# Reshaping a nanobody's interface with 5-hydroxyisourate hydrolase

The target is 5-hydroxyisourate hydrolase: MKKTASLLMLTTLAFAPAAFSAPAGTLSVHILDQQTGMPPSDVTVTLEKQQQDKWTPIASGKTDHDGRIKSLYPEDQDMQPGVYKVAFKTADYFHGKKLDSFFPEIPVLFTVTRTNEKLHIPLLLSQYGYSTYKGS

The starting nanobody, numbered sequentially along its chain: EVQLVESGGGLVQTGGSLRLSCTASGSTSDFILWGWYRQVPGTQYELVAGIILEVMKRYEDSVKGRFTISRDNAKNTLYLQMNSLKPEDTGMYYCAGYGDDGEPGSWGQGTQVTVSS

The predicted pose of the binder on its target:
Amino acid sequence: MKKTASLLMLTTLAFAPAAFSAPAGTLSVHILDQQTGMPPSDVTVTLEKQQQDKWTPIASGKTDHDGRIKSLYPEDQDMQPGVYKVAFKTADYFHGKKLDSFFPEIPVLFTVTRTNEKLHIPLLLSQYGYSTYKGS
Amino acid sequence: EVQLVESGGGLVQTGGSLRLSCTASGSTSDFILWGWYRQVPGTQYELVAGIILEVMKRYEDSVKGRFTISRDNAKNTLYLQMNSLKPEDTGMYYCAGYGDDGEPGSWGQGTQVTVSS
Repeated sequence: MKKTASLLMLTTLAFAPAAFSAPAGTLSVHILDQQTGMPPSDVTVTLEKQQQDKWTPIASGKTDHDGRIKSLYPEDQDMQPGVYKVAFKTADYFHGKKLDSFFPEIPVLFTVTRTNEKLHIPLLLSQYGYSTYKGS
Repeated sequence: EVQLVESGGGLVQTGGSLRLSCTASGSTSDFILWGWYRQVPGTQYELVAGIILEVMKRYEDSVKGRFTISRDNAKNTLYLQMNSLKPEDTGMYYCAGYGDDGEPGSWGQGTQVTVSS
């Protein structure tokens, strides 16, 4: 009638530095003003998803000093497959430089085919033309 | 990471010609825009000529018909042929390459072009 209790090893929870990975399904955008070679900061970009014949607002952001929005899709949500639209609000950028803009804004429709697909949408911008493509 | 080195600048009379070269020290296959910018003192940089998505050539309006951009992928070299030069073309000419959106643009140190009347 003697049970030898082995000492329970109490492991202390050490806080390791939080290792952050890039959010899954992160949508990023980048603007380059090809006329000056400089990235526009403070340009508004909006994101919408097509749902039932309507565009549903998802997010809005402003470009940073490198002309980027690194995570336009909300980081705490899964990005579902569907048709999306980013709208680059570029007219105010040119008007602030006292330049004309042919485009009031630049909408880009694209298809997401996998949940949390990592996507990048660059914009090579000028007053009277632009180029966009599926980035890496 | 890619280094760009310009050459071919110099002093030339009005109506003369120069050919600028820009040699890359690494792969340029990722360049989405590879072009020539110039800065006239007291102004912002302006695109003089560029090759976009390897195929589309763009020229600043004041150089159309006088300047020709080309690239030689085997030599990793971008060229700017400048004909019928004017005093207004005087400035520092920079080669710049912008790769996939994950990287900042690469700029050379510049080559001076001076057009005398």

All structures and binding effects described here are computed predictions, not measurements.

## The CDR loops and the target surface around Arg68 and Leu32

The first candidate makes two changes in the binder's CDR3: aspartate 101 to glutamate and glycine 102 to proline. In the starting design, the initial baseline, the backbone of Asp101 hydrogen-bonds to target Arg68, and Gly102 grazes the same residue.

The candidate is a far poorer predicted binder and is dropped. It has no reliable placement on the target, so its contacts are unknown. Proline may forbid a backbone shape that glycine allows, though the longer glutamate could also be responsible.

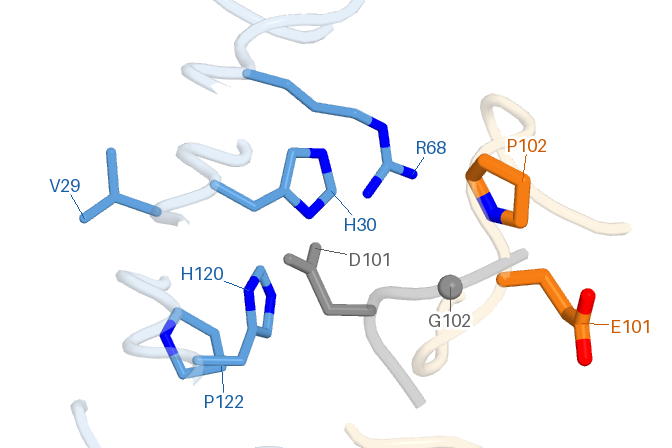
Aspartate 101 to glutamate and glycine 102 to proline are overlaid on the baseline pose, with old side chains gray, new ones orange, and target residues, including His30, Arg68 and His120, blue. Dashes in these pictures mark polar contacts in a single prediction; a bond that most other predictions lack is treated as absent in the text.

Next come methionine 56 to asparagine in CDR2 and tyrosine 98 to arginine in CDR3. Met56 only brushes target Ser131, while Tyr98 rests against target Leu32 and Gly37 and hydrogen-bonds to the latter's backbone.

This pair is far superior by the score and becomes the baseline. Asn56 has no stable partner, and Arg98 merely skims target Leu32, Gly37, Met38 and Pro39. Binder Leu33, Tyr37 and Leu47 gain packing against target Leu32, Met38 and Thr36, respectively. Meanwhile, binder Ile32 loses its packing with target Tyr133, and binder Tyr37 its hold on target Gln34 and Thr36. The nanobody may be settling into a better fit, but neither change can be credited alone.

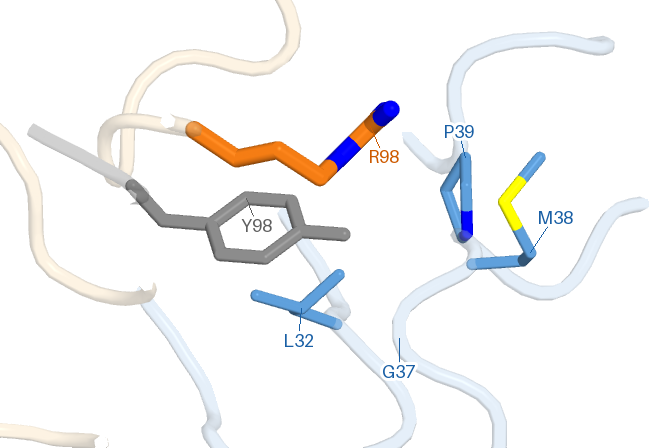
Tyrosine 98 to arginine is shown beside target Leu32, Gly37, Met38 and Pro39.

In CDR1, a candidate combines isoleucine 32 to histidine with leucine 33 to tyrosine. The binder's Ile32 lies against target Leu124, and its Leu33 against target Leu32.

The result is far inferior by the score, and the baseline stays. No dependable complex emerges. Both old contacts pair aliphatic side chains, so bulkier, more polar rings plausibly fit this hydrophobic surface badly.

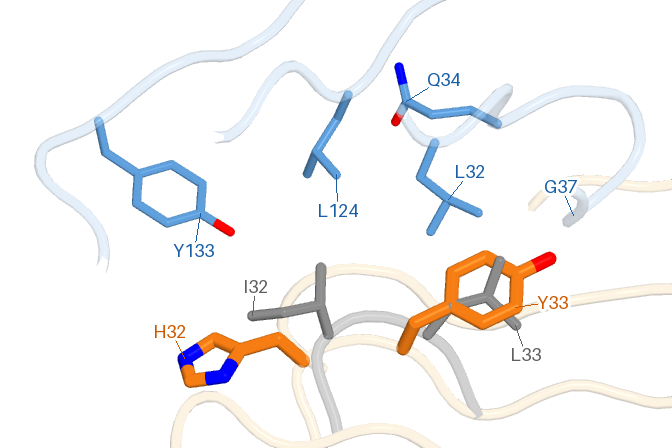
Isoleucine 32 to histidine and leucine 33 to tyrosine are overlaid on the baseline pose near target Leu32, Leu124 and Tyr133.

Another candidate changes isoleucine 32 to valine and aspartate 101 to histidine. Ile32 leans on target Leu124, and in this baseline Asp101 makes only glancing contact with target His30, Arg68 and His120.

It is a better predicted binder, and both changes are carried forward. Val32 touches the target only lightly, but His101 sits against target His120 and hydrogen-bonds to the backbone of target Ser136. Binder Arg98 gains a hydrogen bond to the backbone of target Gly37, and the binder's Gly102 backbone gains one to target His30. A salt bridge from binder Glu103 to target Arg68 is lost. A better-seated CDR3 may outweigh that loss, although the valine's share is unknown.

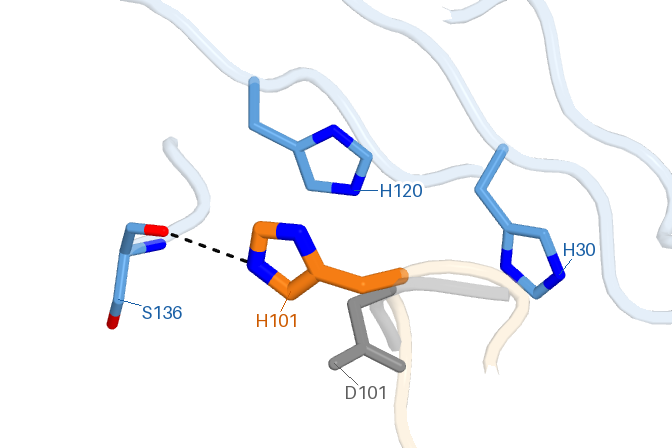
Aspartate 101 to histidine appears with target His30, His120 and Ser136.

## The target's Gln34 loop and His120 strand

The following candidate pairs arginine 58 to glutamine in CDR2 with arginine 98 to glycine. Arg58 lies along target Gln34. Arg98 presses on target Leu32 and hydrogen-bonds to the backbone of target Gly37.

By the score it is far inferior, so it is set aside. Its position on the target is uncertain. Glycine removes the side chain at 98 and loosens the backbone, a likely cost, but the change at 58 may contribute too.

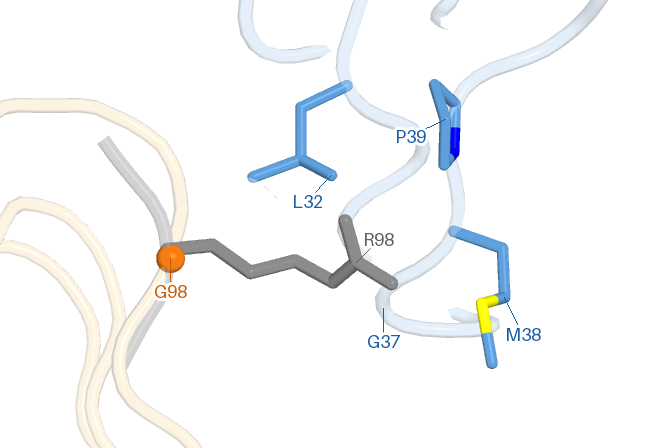
Arginine 98 to glycine is overlaid on the baseline pose beside target Leu32, Gly37, Met38 and Pro39.

Arginine 58 to glutamine is then combined with histidine 101 to glutamine. These replace the side chain resting on target Gln34 and the ring that meets target His120 and Ser136.

A far poorer predicted binder results, and neither change is kept. Gln58 only grazes target Gln34. Gln101 preserves the histidine's contacts and adds a hydrogen bond from its backbone to target Arg68. Other contacts appear too, but the binder's framework loses packing: Tyr37 with target Met38, and Leu47 with target Thr36 and Gly37. That packing may matter more than the new hydrogen bonds, since polar groups must give up bonds to water in order to pair.

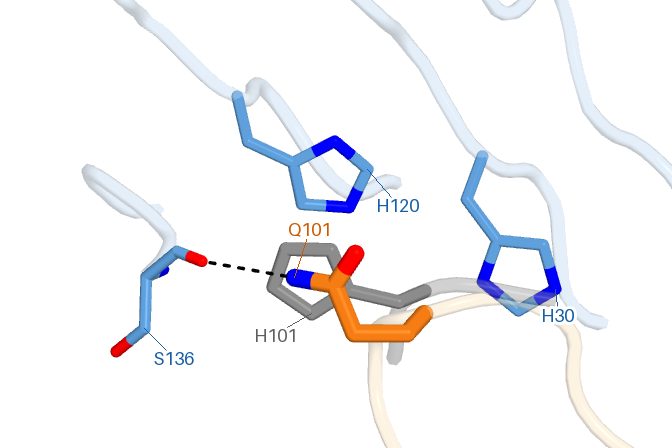
Histidine 101 to glutamine is drawn with target His30, His120 and Ser136.

Two CDR3 changes follow, arginine 98 to lysine and aspartate 100 to glutamate. Arg98 engages target Leu32 and Gly37. Asp100 hydrogen-bonds through its backbone to target His30 and His120, nestles against target Pro122 and Tyr133, and also hydrogen-bonds to that tyrosine.

The candidate is far inferior by the score and is discarded, with no trustworthy binding arrangement. Both charges are preserved, which suggests that geometry matters at one or both sites. Lysine lacks arginine's flat, hydrogen-bonding guanidinium group, and glutamate is one carbon longer than aspartate.

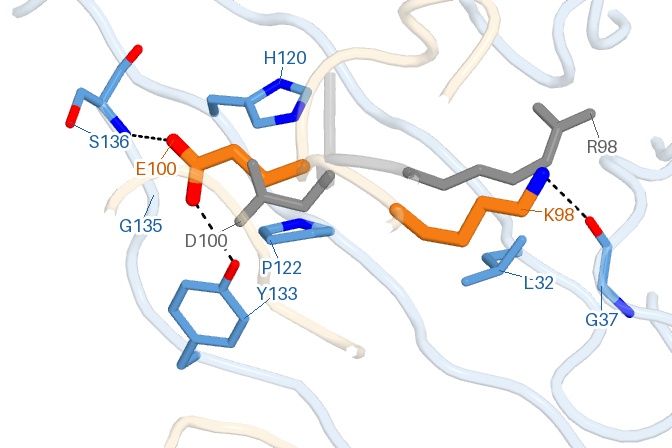
Arginine 98 to lysine and aspartate 100 to glutamate are shown among target Leu32, Gly37, His120, Pro122 and Tyr133.

The next pair is leucine 33 to isoleucine and arginine 58 to serine. Leu33 contacts target Leu32, and Arg58 contacts target Gln34.

This is a comparable predicted binder, so the baseline is unchanged. Ile33 keeps the hydrophobic contact, Ser58 scarcely reaches target Gln34, and binder Leu47 gains a backbone-to-backbone hydrogen bond with target Thr36. Isoleucine seems an adequate stand-in for leucine, and Arg58 appears dispensable in this combination.

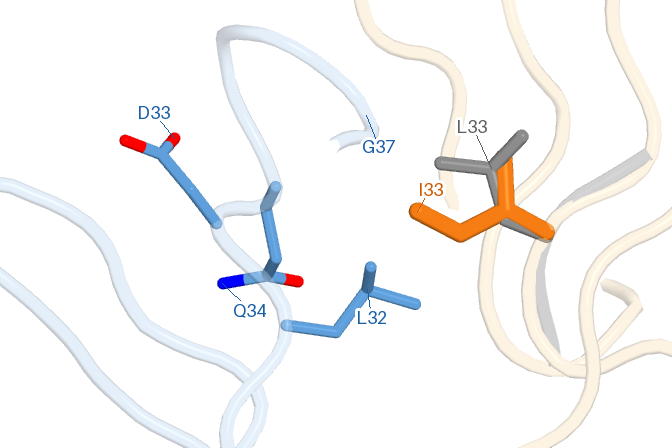
Leucine 33 to isoleucine appears beside target Leu32, Asp33, Gln34 and Gly37.

## CDR2, CDR3 and the target's His30 and Arg68

One candidate joins isoleucine 52 to threonine in CDR2 with glycine 102 to alanine in CDR3. Ile52 rests on target Gln34, and the Gly102 backbone hydrogen-bonds to target His30.

It is a far poorer predicted binder and goes no further. The complex cannot be modelled with confidence. As with the earlier proline, position 102 may have no room for a side chain or may need glycine's flexibility, but neither candidate isolates that effect.

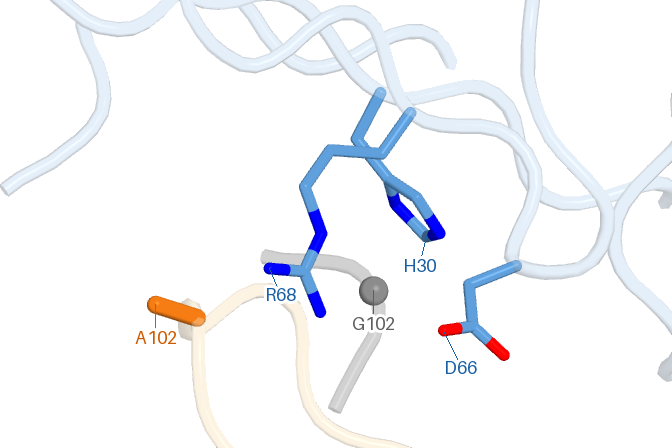
Glycine 102 to alanine is overlaid on the baseline pose near target His30, Asp66 and Arg68.

Within CDR3, aspartate 100 to lysine is tried alongside glutamate 103 to tryptophan. Asp100 engages target His30, His120, Pro122 and Tyr133, whereas Glu103 just brushes target Arg68.

The baseline holds, as this candidate is far inferior by the score. It finds no convincing placement. A long, positive lysine probably disrupts the close fit of aspartate, consistent with the glutamate candidate, though the bulky tryptophan may also disturb the loop.

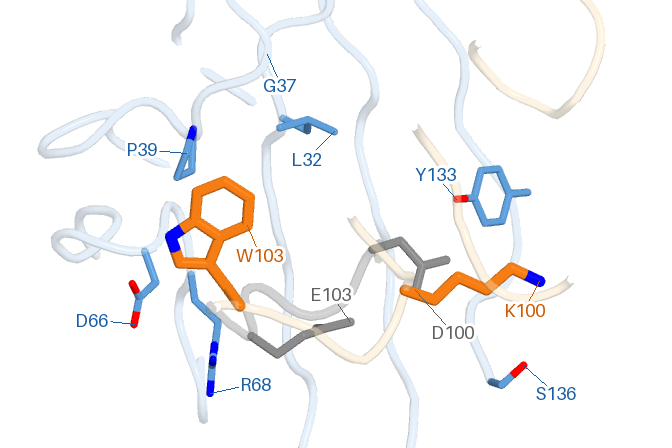
Aspartate 100 to lysine and glutamate 103 to tryptophan are overlaid on the baseline pose among target Leu32, Asp66, Arg68 and Tyr133.

Isoleucine 52 to threonine returns, now with glutamate 103 to glutamine. Ile52 lies against target Gln34, and Glu103 sits at the edge of target Arg68.

This too is a far poorer predicted binder, without a reliable pose, and it is dropped. Both candidates carrying Thr52 fare badly, hinting that the site needs a larger, nonpolar side chain. Losing the negative charge near target Arg68 remains another explanation.

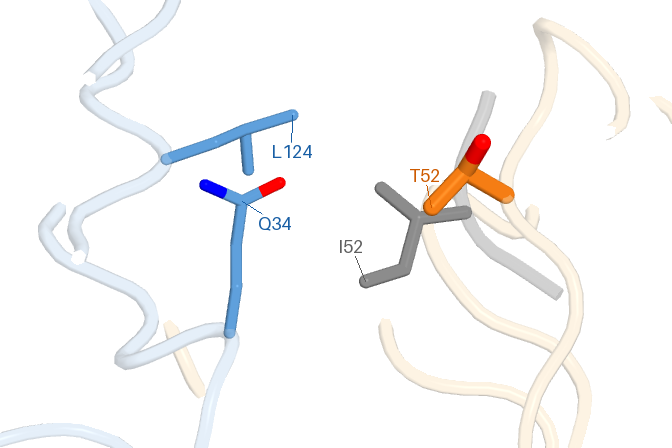
Isoleucine 52 to threonine is overlaid on the baseline pose beside target Gln34 and Leu124.

A single change comes next, glutamate 103 to proline, again at the residue that lightly touches target Arg68.

By the score the candidate is far inferior, and it is not kept. Pro103 makes no lasting contact. The backbones of binder Asp100 and Gly102 both lose their hydrogen bonds to target His30, while new contacts include one from the Asp100 backbone to target Arg68. Proline's rigid ring probably shifts the loop, showing how a residue with little contact can govern its neighbors.

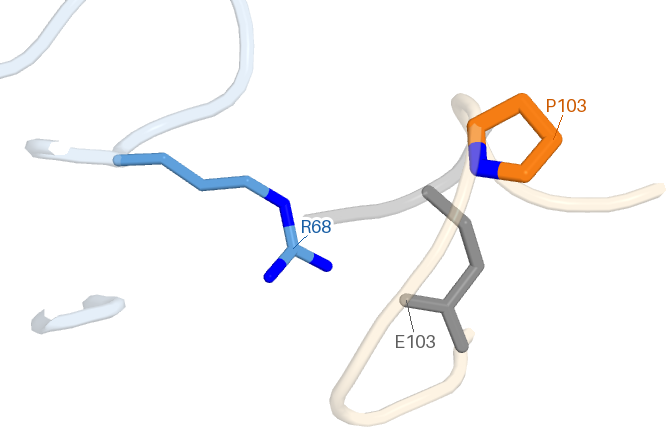
Glutamate 103 to proline is shown with target Arg68.

## The target's Ser131, Asp66 and Gln35

Back in CDR2, a candidate changes asparagine 56 to arginine. Asn56 has no consistent contact with the target.

The candidate is superior by the score and becomes the baseline. Arg56 hydrogen-bonds to target Gln34 and Ser131, and the binder's framework Tyr45 gains packing against target Met38. Arginine likely supplies both reach and hydrogen-bond donors, whereas asparagine is short and the original methionine has no side-chain donor.

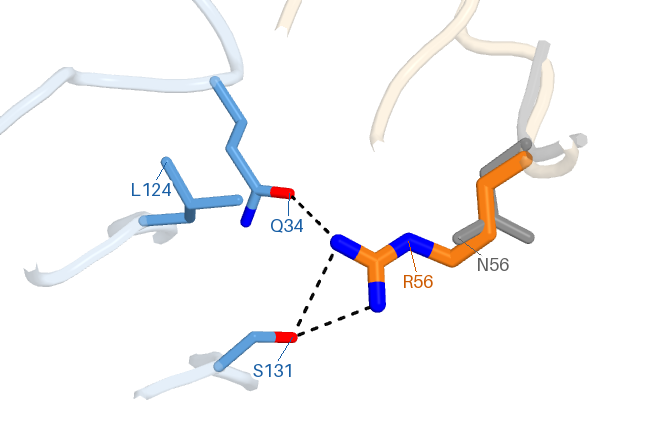
Asparagine 56 to arginine is drawn with target Gln34, Leu124 and Ser131.

Further along CDR3 comes proline 104 to glycine. Pro104 has no regular partner on the target.

The two designs are about level by the score, and proline stays. Gly104 makes only a faint contact with target Asp66, and the result suggests that rigidity here matters little.

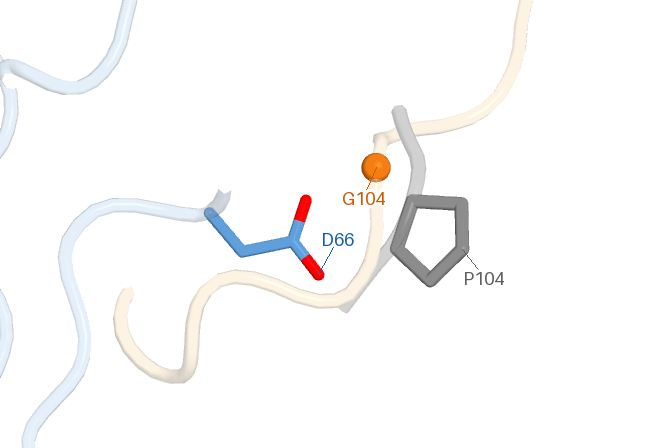
Proline 104 to glycine appears beside target Asp66.

Another candidate combines arginine 58 to threonine with glutamate 103 to proline. In the current baseline, Arg58 rests against target Gln35, and Glu103 has no persistent target contact.

It is a far poorer predicted binder, and the baseline stands. Thr58 skims target Gln34, and Pro103 has no stable partner. Again the binder's Gly102 loses its hydrogen bond to target His30, while its Asp100 backbone gains one to target Arg68. This echoes proline alone and points to a similar loop shift, though threonine may add a cost.

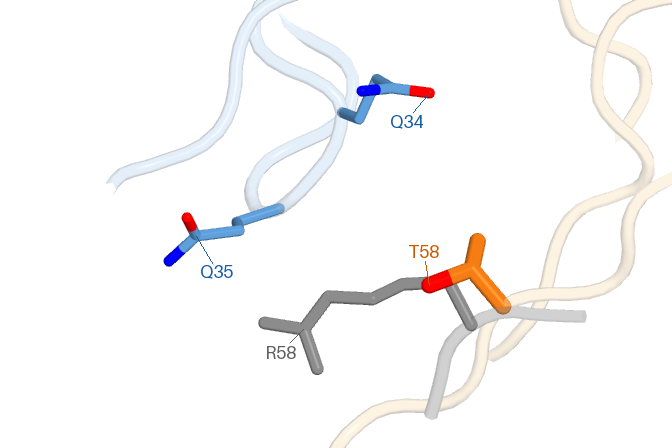
Arginine 58 to threonine is shown with target Gln34 and Gln35.

## The whole interface

The best design overall is the candidate that introduces Arg56: EVQLVESGGGLVQTGGSLRLSCTASGSTSDFVLWGWYRQVPGTQYELVAGIILEVRKRYEDSVKGRFTISRDNAKNTLYLQMNSLKPEDTGMYYCAGRGDHGEPGSWGQGTQVTVSS

Its net changes are isoleucine 32 to valine, methionine 56 to arginine, tyrosine 98 to arginine and aspartate 101 to histidine. It is a far better predicted binder than the starting nanobody, and its interface is modelled with confidence.

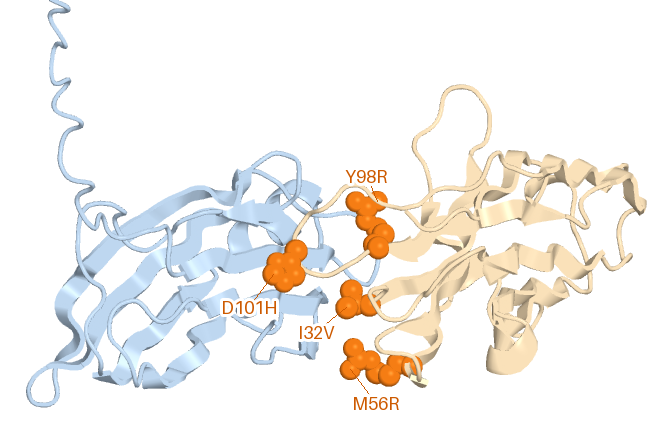
The whole final complex shows the target in pale blue and the binder in pale orange, with side chains that differ from the start as orange spheres.

The predictions favor a CDR3 with Arg98 reaching target Leu32 and Gly37, a short Asp100 against target Pro122 and Tyr133, and His101 against target His120. They also favor keeping Gly102, whose backbone joins that of Asp100 in bonding to target His30. In CDR2, they favor a long hydrogen-bond donor at 56 to span target Gln34 and Ser131.

Hydrophobic packing carries much of the remaining modelled interface. Binder position 33 suits leucine or isoleucine against target Leu32, binder Ile52 meets target Gln34, and binder Leu53 covers target Leu124 and Tyr133. The binder's framework residues Tyr37, Tyr45, Leu47 and Trp107 hold the target loop from Thr36 to Met38, although they, like Leu53, are never varied.

The predictions argue most directly against proline at binder position 103. With less certainty, because the changes come in pairs, they disfavor polar rings at 32 and 33, threonine at 52, glutamine at 58, glycine or lysine at 98, longer side chains at 100, and alanine or proline at 102.